Side-chain replacements in a minibinder against a DUF3617 family protein

The target is a DUF3617 family protein from an unclassified Erythrobacter.

Target sequence: MLRTGTTSTRSSGRLRSGAIGAAIAALALVSPVRAAAPELGKLQPLQSGMWEVRDRETKATSRICLRSGTELIRLRHRSNGPCKSYLIEDGPSRVAVQYSCSKSGYGLTTIRRESSTLVQLTSEGMSNGQPFSFSVEARRTGGC

Starting binder sequence: QDIYDRPYLFEIVIYDKNGEEEAPMPSRMSLRQLANLYKNLKEEGNHVIVSGEYSPEELEKILEELIKQ

Co-folded model of the target and the binder:
């Protein structure tokens, strides 16, 4: 049977050269800035789970299932589409991230970590042609 | 609050190492924040143009001086 023969070389064999290409890409990752990836840099960990996000001005609340914590960076751009992030401030209790979602907009988000379950966050920018600016408290309330 | 920590409105244009342009991003940040962004972007091989509050030449000089600190 040839069920693996036709695809095995395509899926693995020629990929030794692809693995070499991956090694080249690994060299591109040597920069100290890439060591600050993921997008939260040196920020101390946030617990995964369900978080309540409360707006300081409107008192409106919403919920978000936090996995890596990067979900907090783009609260106004949580929908699909590629986004790039640029770390501006990078500390254990505070990060500032500039992000761009191309035509969908951009933002500057500051996260101040008070504990693994509590952050203060501001974000401002443009979303689908509409300016935004908000300040929220986000607190873990439980599991997702 | 010194003048390097006051927020101003800046316009930031980024060209990645492949020459692809991100849309211009007007952003309210301090000169220290802008200097950090400028430094980090250039270290990644991007070309960055910034403007606002100062001429582009003046702004570049200010940012390069702040980076030395």
């Amino acid at each position: 049977m040839l069920r693996t023969g036709t695809t095995s070389t395509r899926s693995s064999g020629r990929l030794r050269s692809g693995a070499i290409g991956a090694a080249i890409a690994a060299l591109a990752l040597v920069s100290p800035v890439r060591a600050a990836a993921p997008e939260l840099g040196k920020l101390q960990p946030l617990q995964s789970g369900m978080w309540e996000v409360r707006d300081r001005e409107t008192k409106a609340t919403s919920r978000i299932c936090l996995r890596s914590g990067t979900e907090l960076i783009r609260l106004r751009h949580r929908s699909n589409g590629p986004c790039k992030s640029y770390l501006i401030e990078d500390g254990p209790s505070r990060v500032a991230v500039q992000y761009s979602c191309s035509k969908s907009g951009y933002g500057l988000t500051t996260i101040r970590r008070e504990s693994s379950t509590l952050v203060q966050l501001t974000s401002e920018g443009m979303s689908n042609g509409q300016p935004f600016s908000f300040s929220v408290e986000a607190r873990r309330t439980g599991g997702c | 609050q010194d003048i390097y920590d006051r927020p101003y409105l800046f316009e930031i244009v980024i060209y990645d190492k492949n020459g692809e342009e991100e849309a211009p991003m007007p952003s309210r940040m301090s000169l220290r924040q802008l200097a950090n962004l400028y430094k980090n972007l250039k270290e990644e091989g991007n070309h960055v143009i910034v403007s606002g509050e100062y001429s582009p030449e003046e702004l570049e000089k200010i940012l390069e001086e702040l980076i030395k600190q």

Nothing here is measured: all structures and outcomes are computed predictions.

Step 1. With the starting binder as the reference, the design to beat, what comes of changing Leu41 to Trp in its first helix?

Prediction: The modelled interface deteriorates. Leu41 rests against the target's Tyr86, whereas with tryptophan the model cannot place the binder reliably. The large indole ring probably does not fit the space that leucine fills.

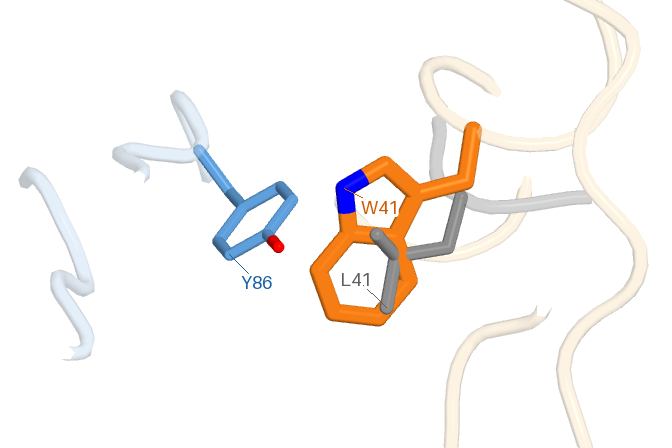
Leu41 to Trp beside the target's Tyr86, with the old side chain in gray, the new one in orange and the target in blue. The close-ups each come from a single predicted structure, whose polar contacts are dashed; the text follows the consensus of the predictions, so the two can differ.

Step 2. What about Glu44 to Met, farther along that helix?

Prediction: Computed binding hardly moves, and without a gain the reference stays as it is. Neither side chain makes lasting contact with the target. The binder's Asn36 stops packing against the target's Ile88, at no evident cost.

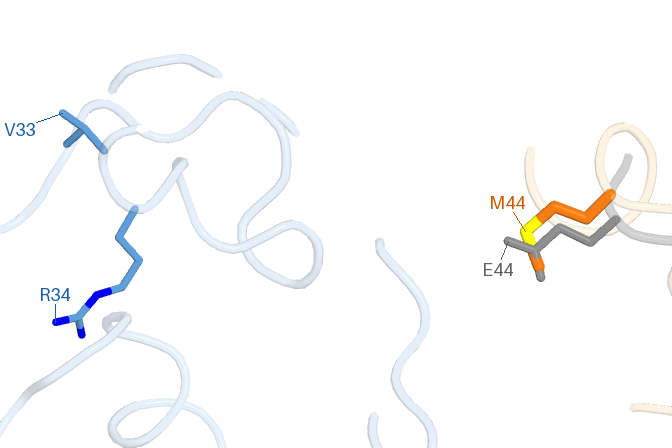
Glu44 to Met, with the target's Val33 and Arg34.

Step 3. How does the binder fare with Met25 to Ile, in its second strand?

Prediction: It is about as likely to bind, by the model. Methionine lies across the target's Gln98, Ser100 and Tyr106, and isoleucine trades Tyr106 for Tyr86. The binder's Met29 also reaches the target's Ile88. One arrangement of nonpolar packing seems as good as the other.

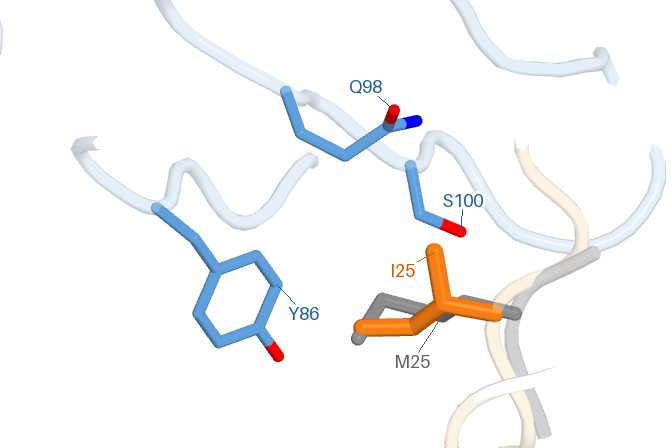
Met25 to Ile near the target's Tyr86, Gln98 and Ser100, with the old binder overlaid on the new pose.

Step 4. What does Leu37 to Met do in the binder's first helix?

Prediction: The modelled interface is neither better nor worse. Methionine keeps leucine's contacts with the target's Tyr86 and Ile88 and extends to Gln98. The cost of ordering a more flexible chain may offset the added reach.

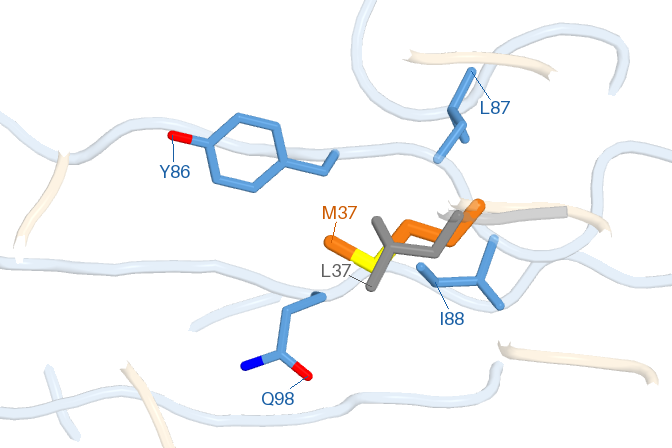
Leu37 to Met among the target's Tyr86, Leu87, Ile88 and Gln98.

Step 5. What follows from changing Tyr54 to Leu in a binder loop?

Prediction: Computed binding stays level. Neither residue holds a contact with the target, so removing the aromatic ring presumably takes nothing from the interface.

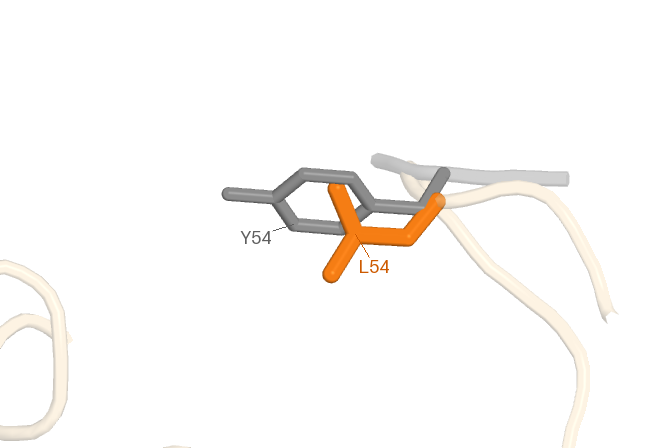
Tyr54 to Leu, with no target residue near enough to show.

Step 6. How does the complex respond to Glu43 to Asp in the binder's first helix?

Prediction: Its predicted stability is much the same. The acidic side chain has no regular partner on the target at either length. Elsewhere, the binder's Met25 loses touch with the target's Tyr106.

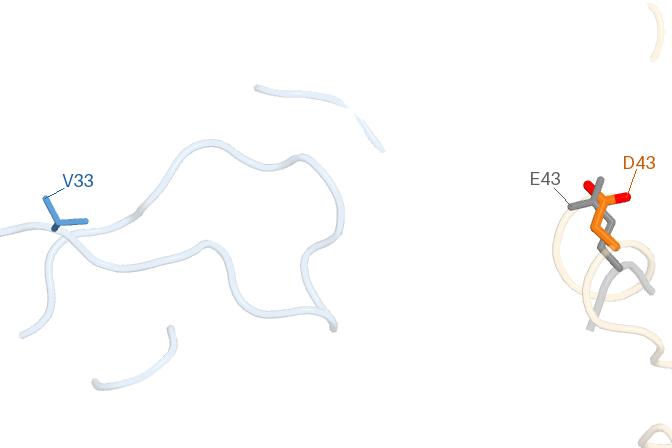
Glu43 to Asp, with the target's Val33.

Step 7. What is the effect of Gln33 to Glu, earlier in the same helix?

Prediction: Computed binding is about the same. Glutamine leans on the target's Ile88 and hydrogen-bonds to its Glu89. Glutamate keeps the packing but loses the bond and puts a negative charge beside Glu89. The binder's Met25 and Met29 also come away from the target's Tyr106 and Leu108, respectively. The contacts do not explain why all this is tolerated.

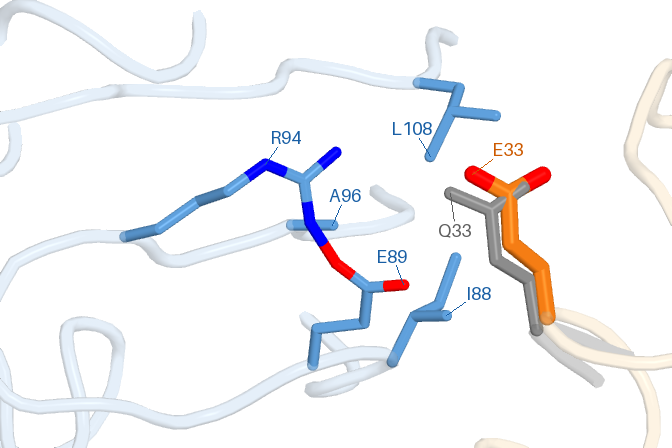
Gln33 to Glu, with the target's Ile88, Glu89, Arg94, Ala96 and Leu108.

Step 8. And Gln33 to Leu, at the same binder position?

Prediction: This replacement is predicted to destabilize the complex severely. Where glutamine meets the target's Ile88 and Glu89, leucine yields no dependable docking at all. Since glutamate is tolerated without the hydrogen bond, the likely need is for a polar side chain rather than for that particular bond.

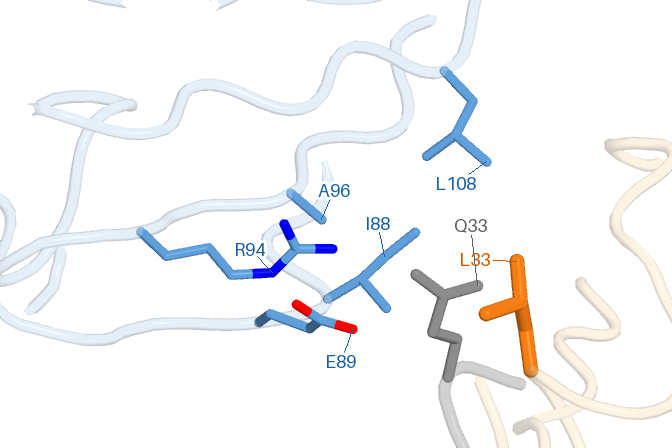
Gln33 to Leu, superimposed on the reference pose near the target's Ile88, Glu89 and Arg94.

Step 9. What happens when a charge on the binder's first helix is reversed, with Glu43 to Lys?

Prediction: The model finds binding no more or less likely. Like glutamate and aspartate, lysine forms no persistent contact with the target, which suggests that charge matters little here.

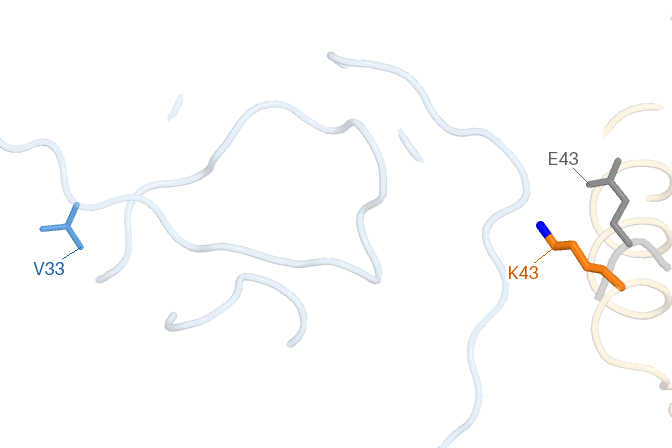
Glu43 to Lys, with the target's Val33.

Step 10. What does Met29 to Gln do in the binder's second strand?

Prediction: Computed binding goes down sharply. Methionine sits against the target's Leu108, and the glutamine variant has no convincing bound arrangement. The side chains are similar in length, so the trouble is probably a polar amide facing a hydrophobic patch.

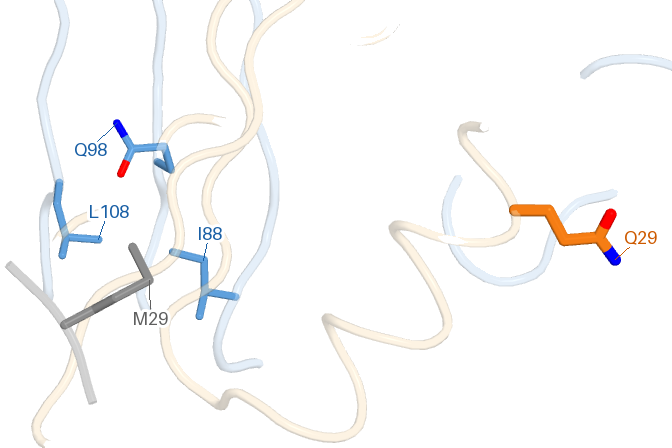
Met29 to Gln, overlaid on the reference pose with the target's Ile88, Gln98 and Leu108.

Step 11. How does Leu37 to Phe fare in the binder's first helix?

Prediction: The modelled interface holds steady. The ring touches the target's Tyr86 and Ile88, as leucine does, and adds Gln98, while the binder's Asn36 stops packing against Ile88. There appears to be room for a larger hydrophobic residue, but no reward for it.

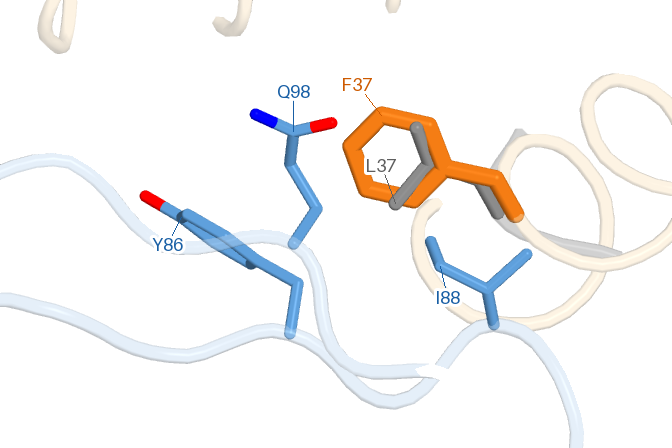
Leu37 to Phe beside the target's Tyr86, Ile88 and Gln98.

Step 12. What comes of Glu22 to Asp, in a binder loop?

Prediction: Expected binding is little changed. Glutamate lies along the target's Lys84 and forms a salt bridge with it, while the shorter aspartate hydrogen-bonds to the target's Ser100 instead. The binder's Met29 also slips off the target's Leu108. This salt bridge seems to be replaceable.

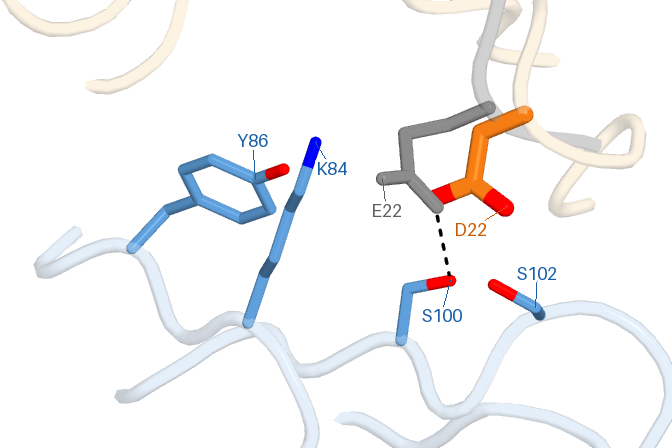
Glu22 to Asp, with the target's Lys84, Tyr86, Ser100 and Ser102.

Step 13. What about Lys17 to Arg, another loop replacement in the binder?

Prediction: It is predicted neither to stabilize nor to destabilize the complex. The positive charge is preserved, and neither side chain engages the target consistently.

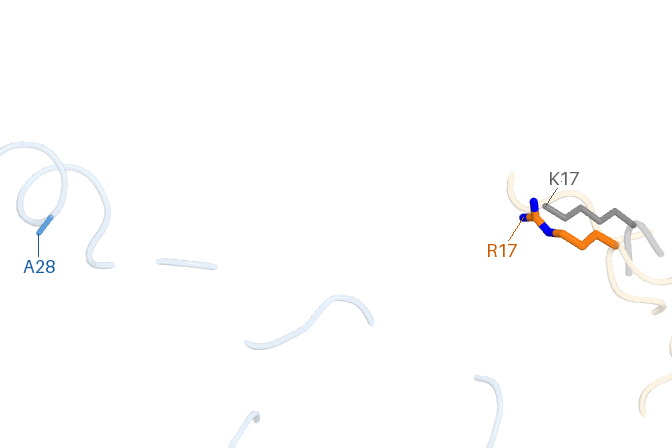
Lys17 to Arg, with the target's Ala28.

Step 14. What results from Asn36 to Phe in the binder's first helix?

Prediction: Computed binding comes out roughly even. Asparagine touches the target's Ile88 and hydrogen-bonds to its backbone, whereas phenylalanine spreads over the target's Leu87, Ile88 and Asp90. The binder's Asn40 loses its bond to the Leu87 backbone, and its Met29 shifts from the target's Leu108 to Ile88. Broader packing may compensate for the lost hydrogen bonds.

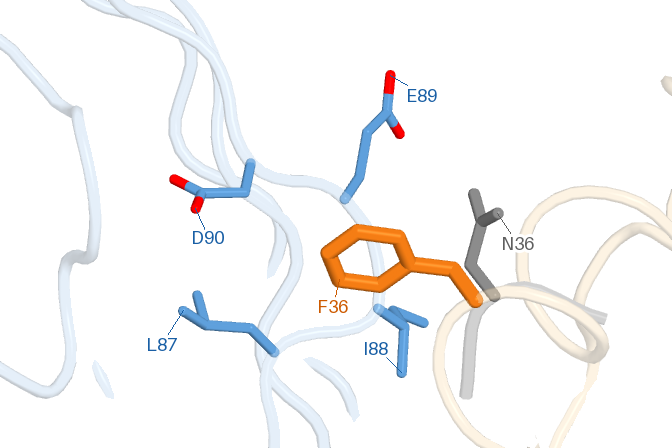
Asn36 to Phe beside the target's Leu87, Ile88, Glu89 and Asp90.

Step 15. How does the binder respond to Leu37 to Val, in the same helix?

Prediction: It is less likely to bind, by the model. Leucine covers the target's Tyr86 and Ile88, but with valine the binder's placement becomes uncertain. Given that methionine and phenylalanine are tolerated, valine may be too short, and its branching near the backbone is also less suited to a helix.

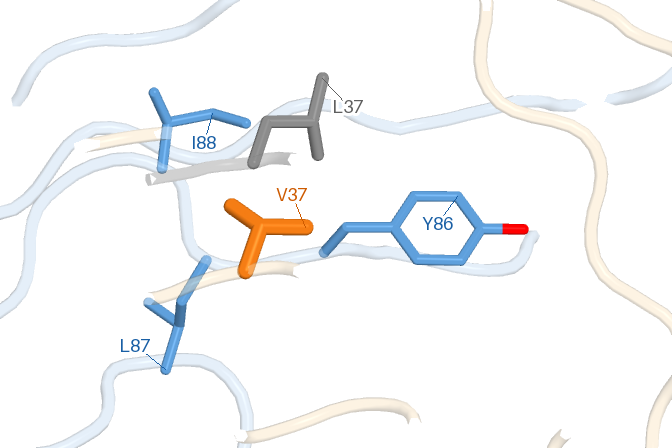
Leu37 to Val, with the target's Tyr86, Leu87 and Ile88.

Step 16. What about Asn40 to Gln, a turn farther along that helix?

Prediction: The modelled interface improves greatly, and this variant becomes the reference. Glutamine keeps asparagine's hydrogen bond to the backbone of the target's Leu87 and also lies against Tyr86. The binder's Glu44 now packs against that tyrosine and hydrogen-bonds to it, and its Leu37 reaches the target's Gln98. In exchange, the binder's Ile14, Glu22 and Met25 stop packing against the target's Tyr86, Lys84 and Gln98, respectively. The extra methylene plausibly lets the helix settle around Tyr86 while the amide keeps its hold on the backbone.

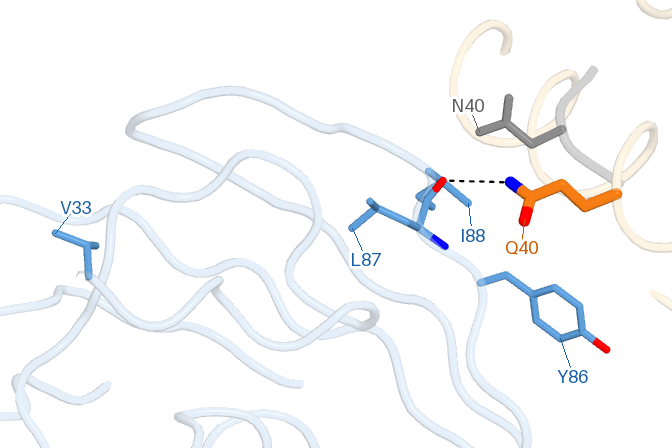
Asn40 to Gln, with the target's Val33, Tyr86, Leu87 and Ile88.

Step 17. With Gln40 carried forward, what does Glu44 to Gln do in the same binder helix?

Prediction: Computed binding goes down, so Glu44 stays. In this comparison, glutamate forms a salt bridge with the target's Lys84 besides its packing and hydrogen bond with Tyr86. Neutral glutamine only grazes Tyr86, suggesting that the charge helps hold the side chain in place. Methionine is probably tolerated in step 2 because position 44 is not engaged in the starting binder.

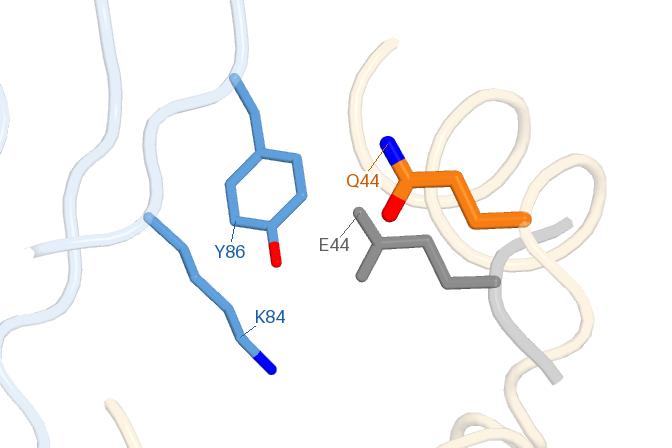
Glu44 to Gln beside the target's Lys84 and Tyr86.

Step 18. What is the effect of Pro26 to Asn in the binder's second strand?

Prediction: The replacement is predicted to stabilize the complex greatly, and it joins the reference. Both residues make a backbone hydrogen bond to the target's Tyr106. Asparagine gives up proline's packing against that tyrosine, while the binder's Met25 regains contact with the target's Gln98. These contacts alone do not account for so large a gain. Proline restricts the backbone and lacks an amide hydrogen, so its removal may allow a more regular strand.

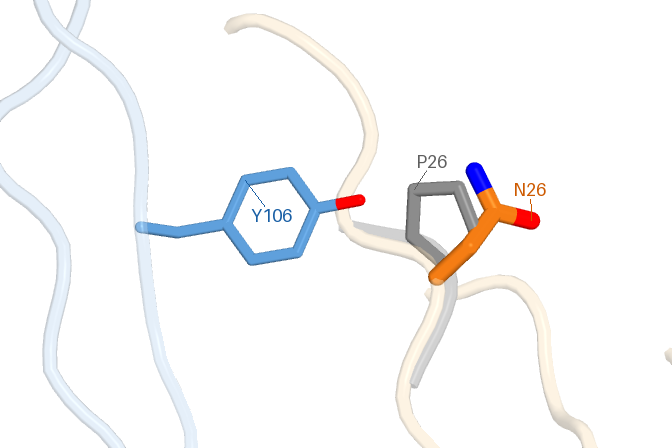
Pro26 to Asn beside the target's Tyr106.

The best design overall combines Asn40 to Gln with Pro26 to Asn. By the model, it is far more likely to bind than the starting binder, and its interface is predicted with confidence.

Final binder sequence: QDIYDRPYLFEIVIYDKNGEEEAPMNSRMSLRQLANLYKQLKEEGNHVIVSGEYSPEELEKILEELIKQ

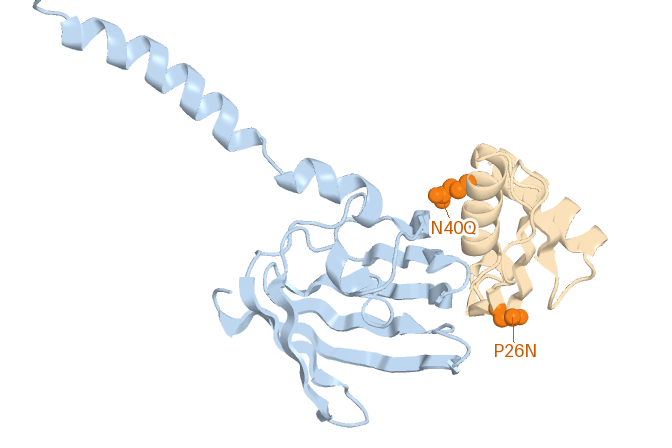
The whole final complex, with the target in pale blue, the binder in pale orange and the side chains that differ from the start as orange spheres.

What does this target want from a binder?

The predictions favor a helix and a strand that cover the target's strand residues Tyr86, Ile88, Gln98, Tyr106 and Leu108. On the binder's helix, Leu37, Gln40, Leu41 and Glu44 gather around the target's Tyr86, while Asn36 and Gln40 hydrogen-bond to the target's backbone. Position 40 does better with the longer amide, and alongside it position 44 does better with the acid. Position 37 suits a hydrophobic residue at least as large as leucine, position 33 suits a polar one, and position 36 accepts asparagine or phenylalanine.

On the binder's strand, the favored design has nonpolar side chains at 25 and 29, asparagine rather than proline at 26, and Ser27 hydrogen-bonded to the target's Gln98, though that serine is never varied. The replacements tried at binder positions 17, 22, 43 and 54 offer no predicted gain. The predictions argue against tryptophan at 41, valine at 37, leucine at 33, glutamine at 29 and, once Gln40 is present, glutamine at 44.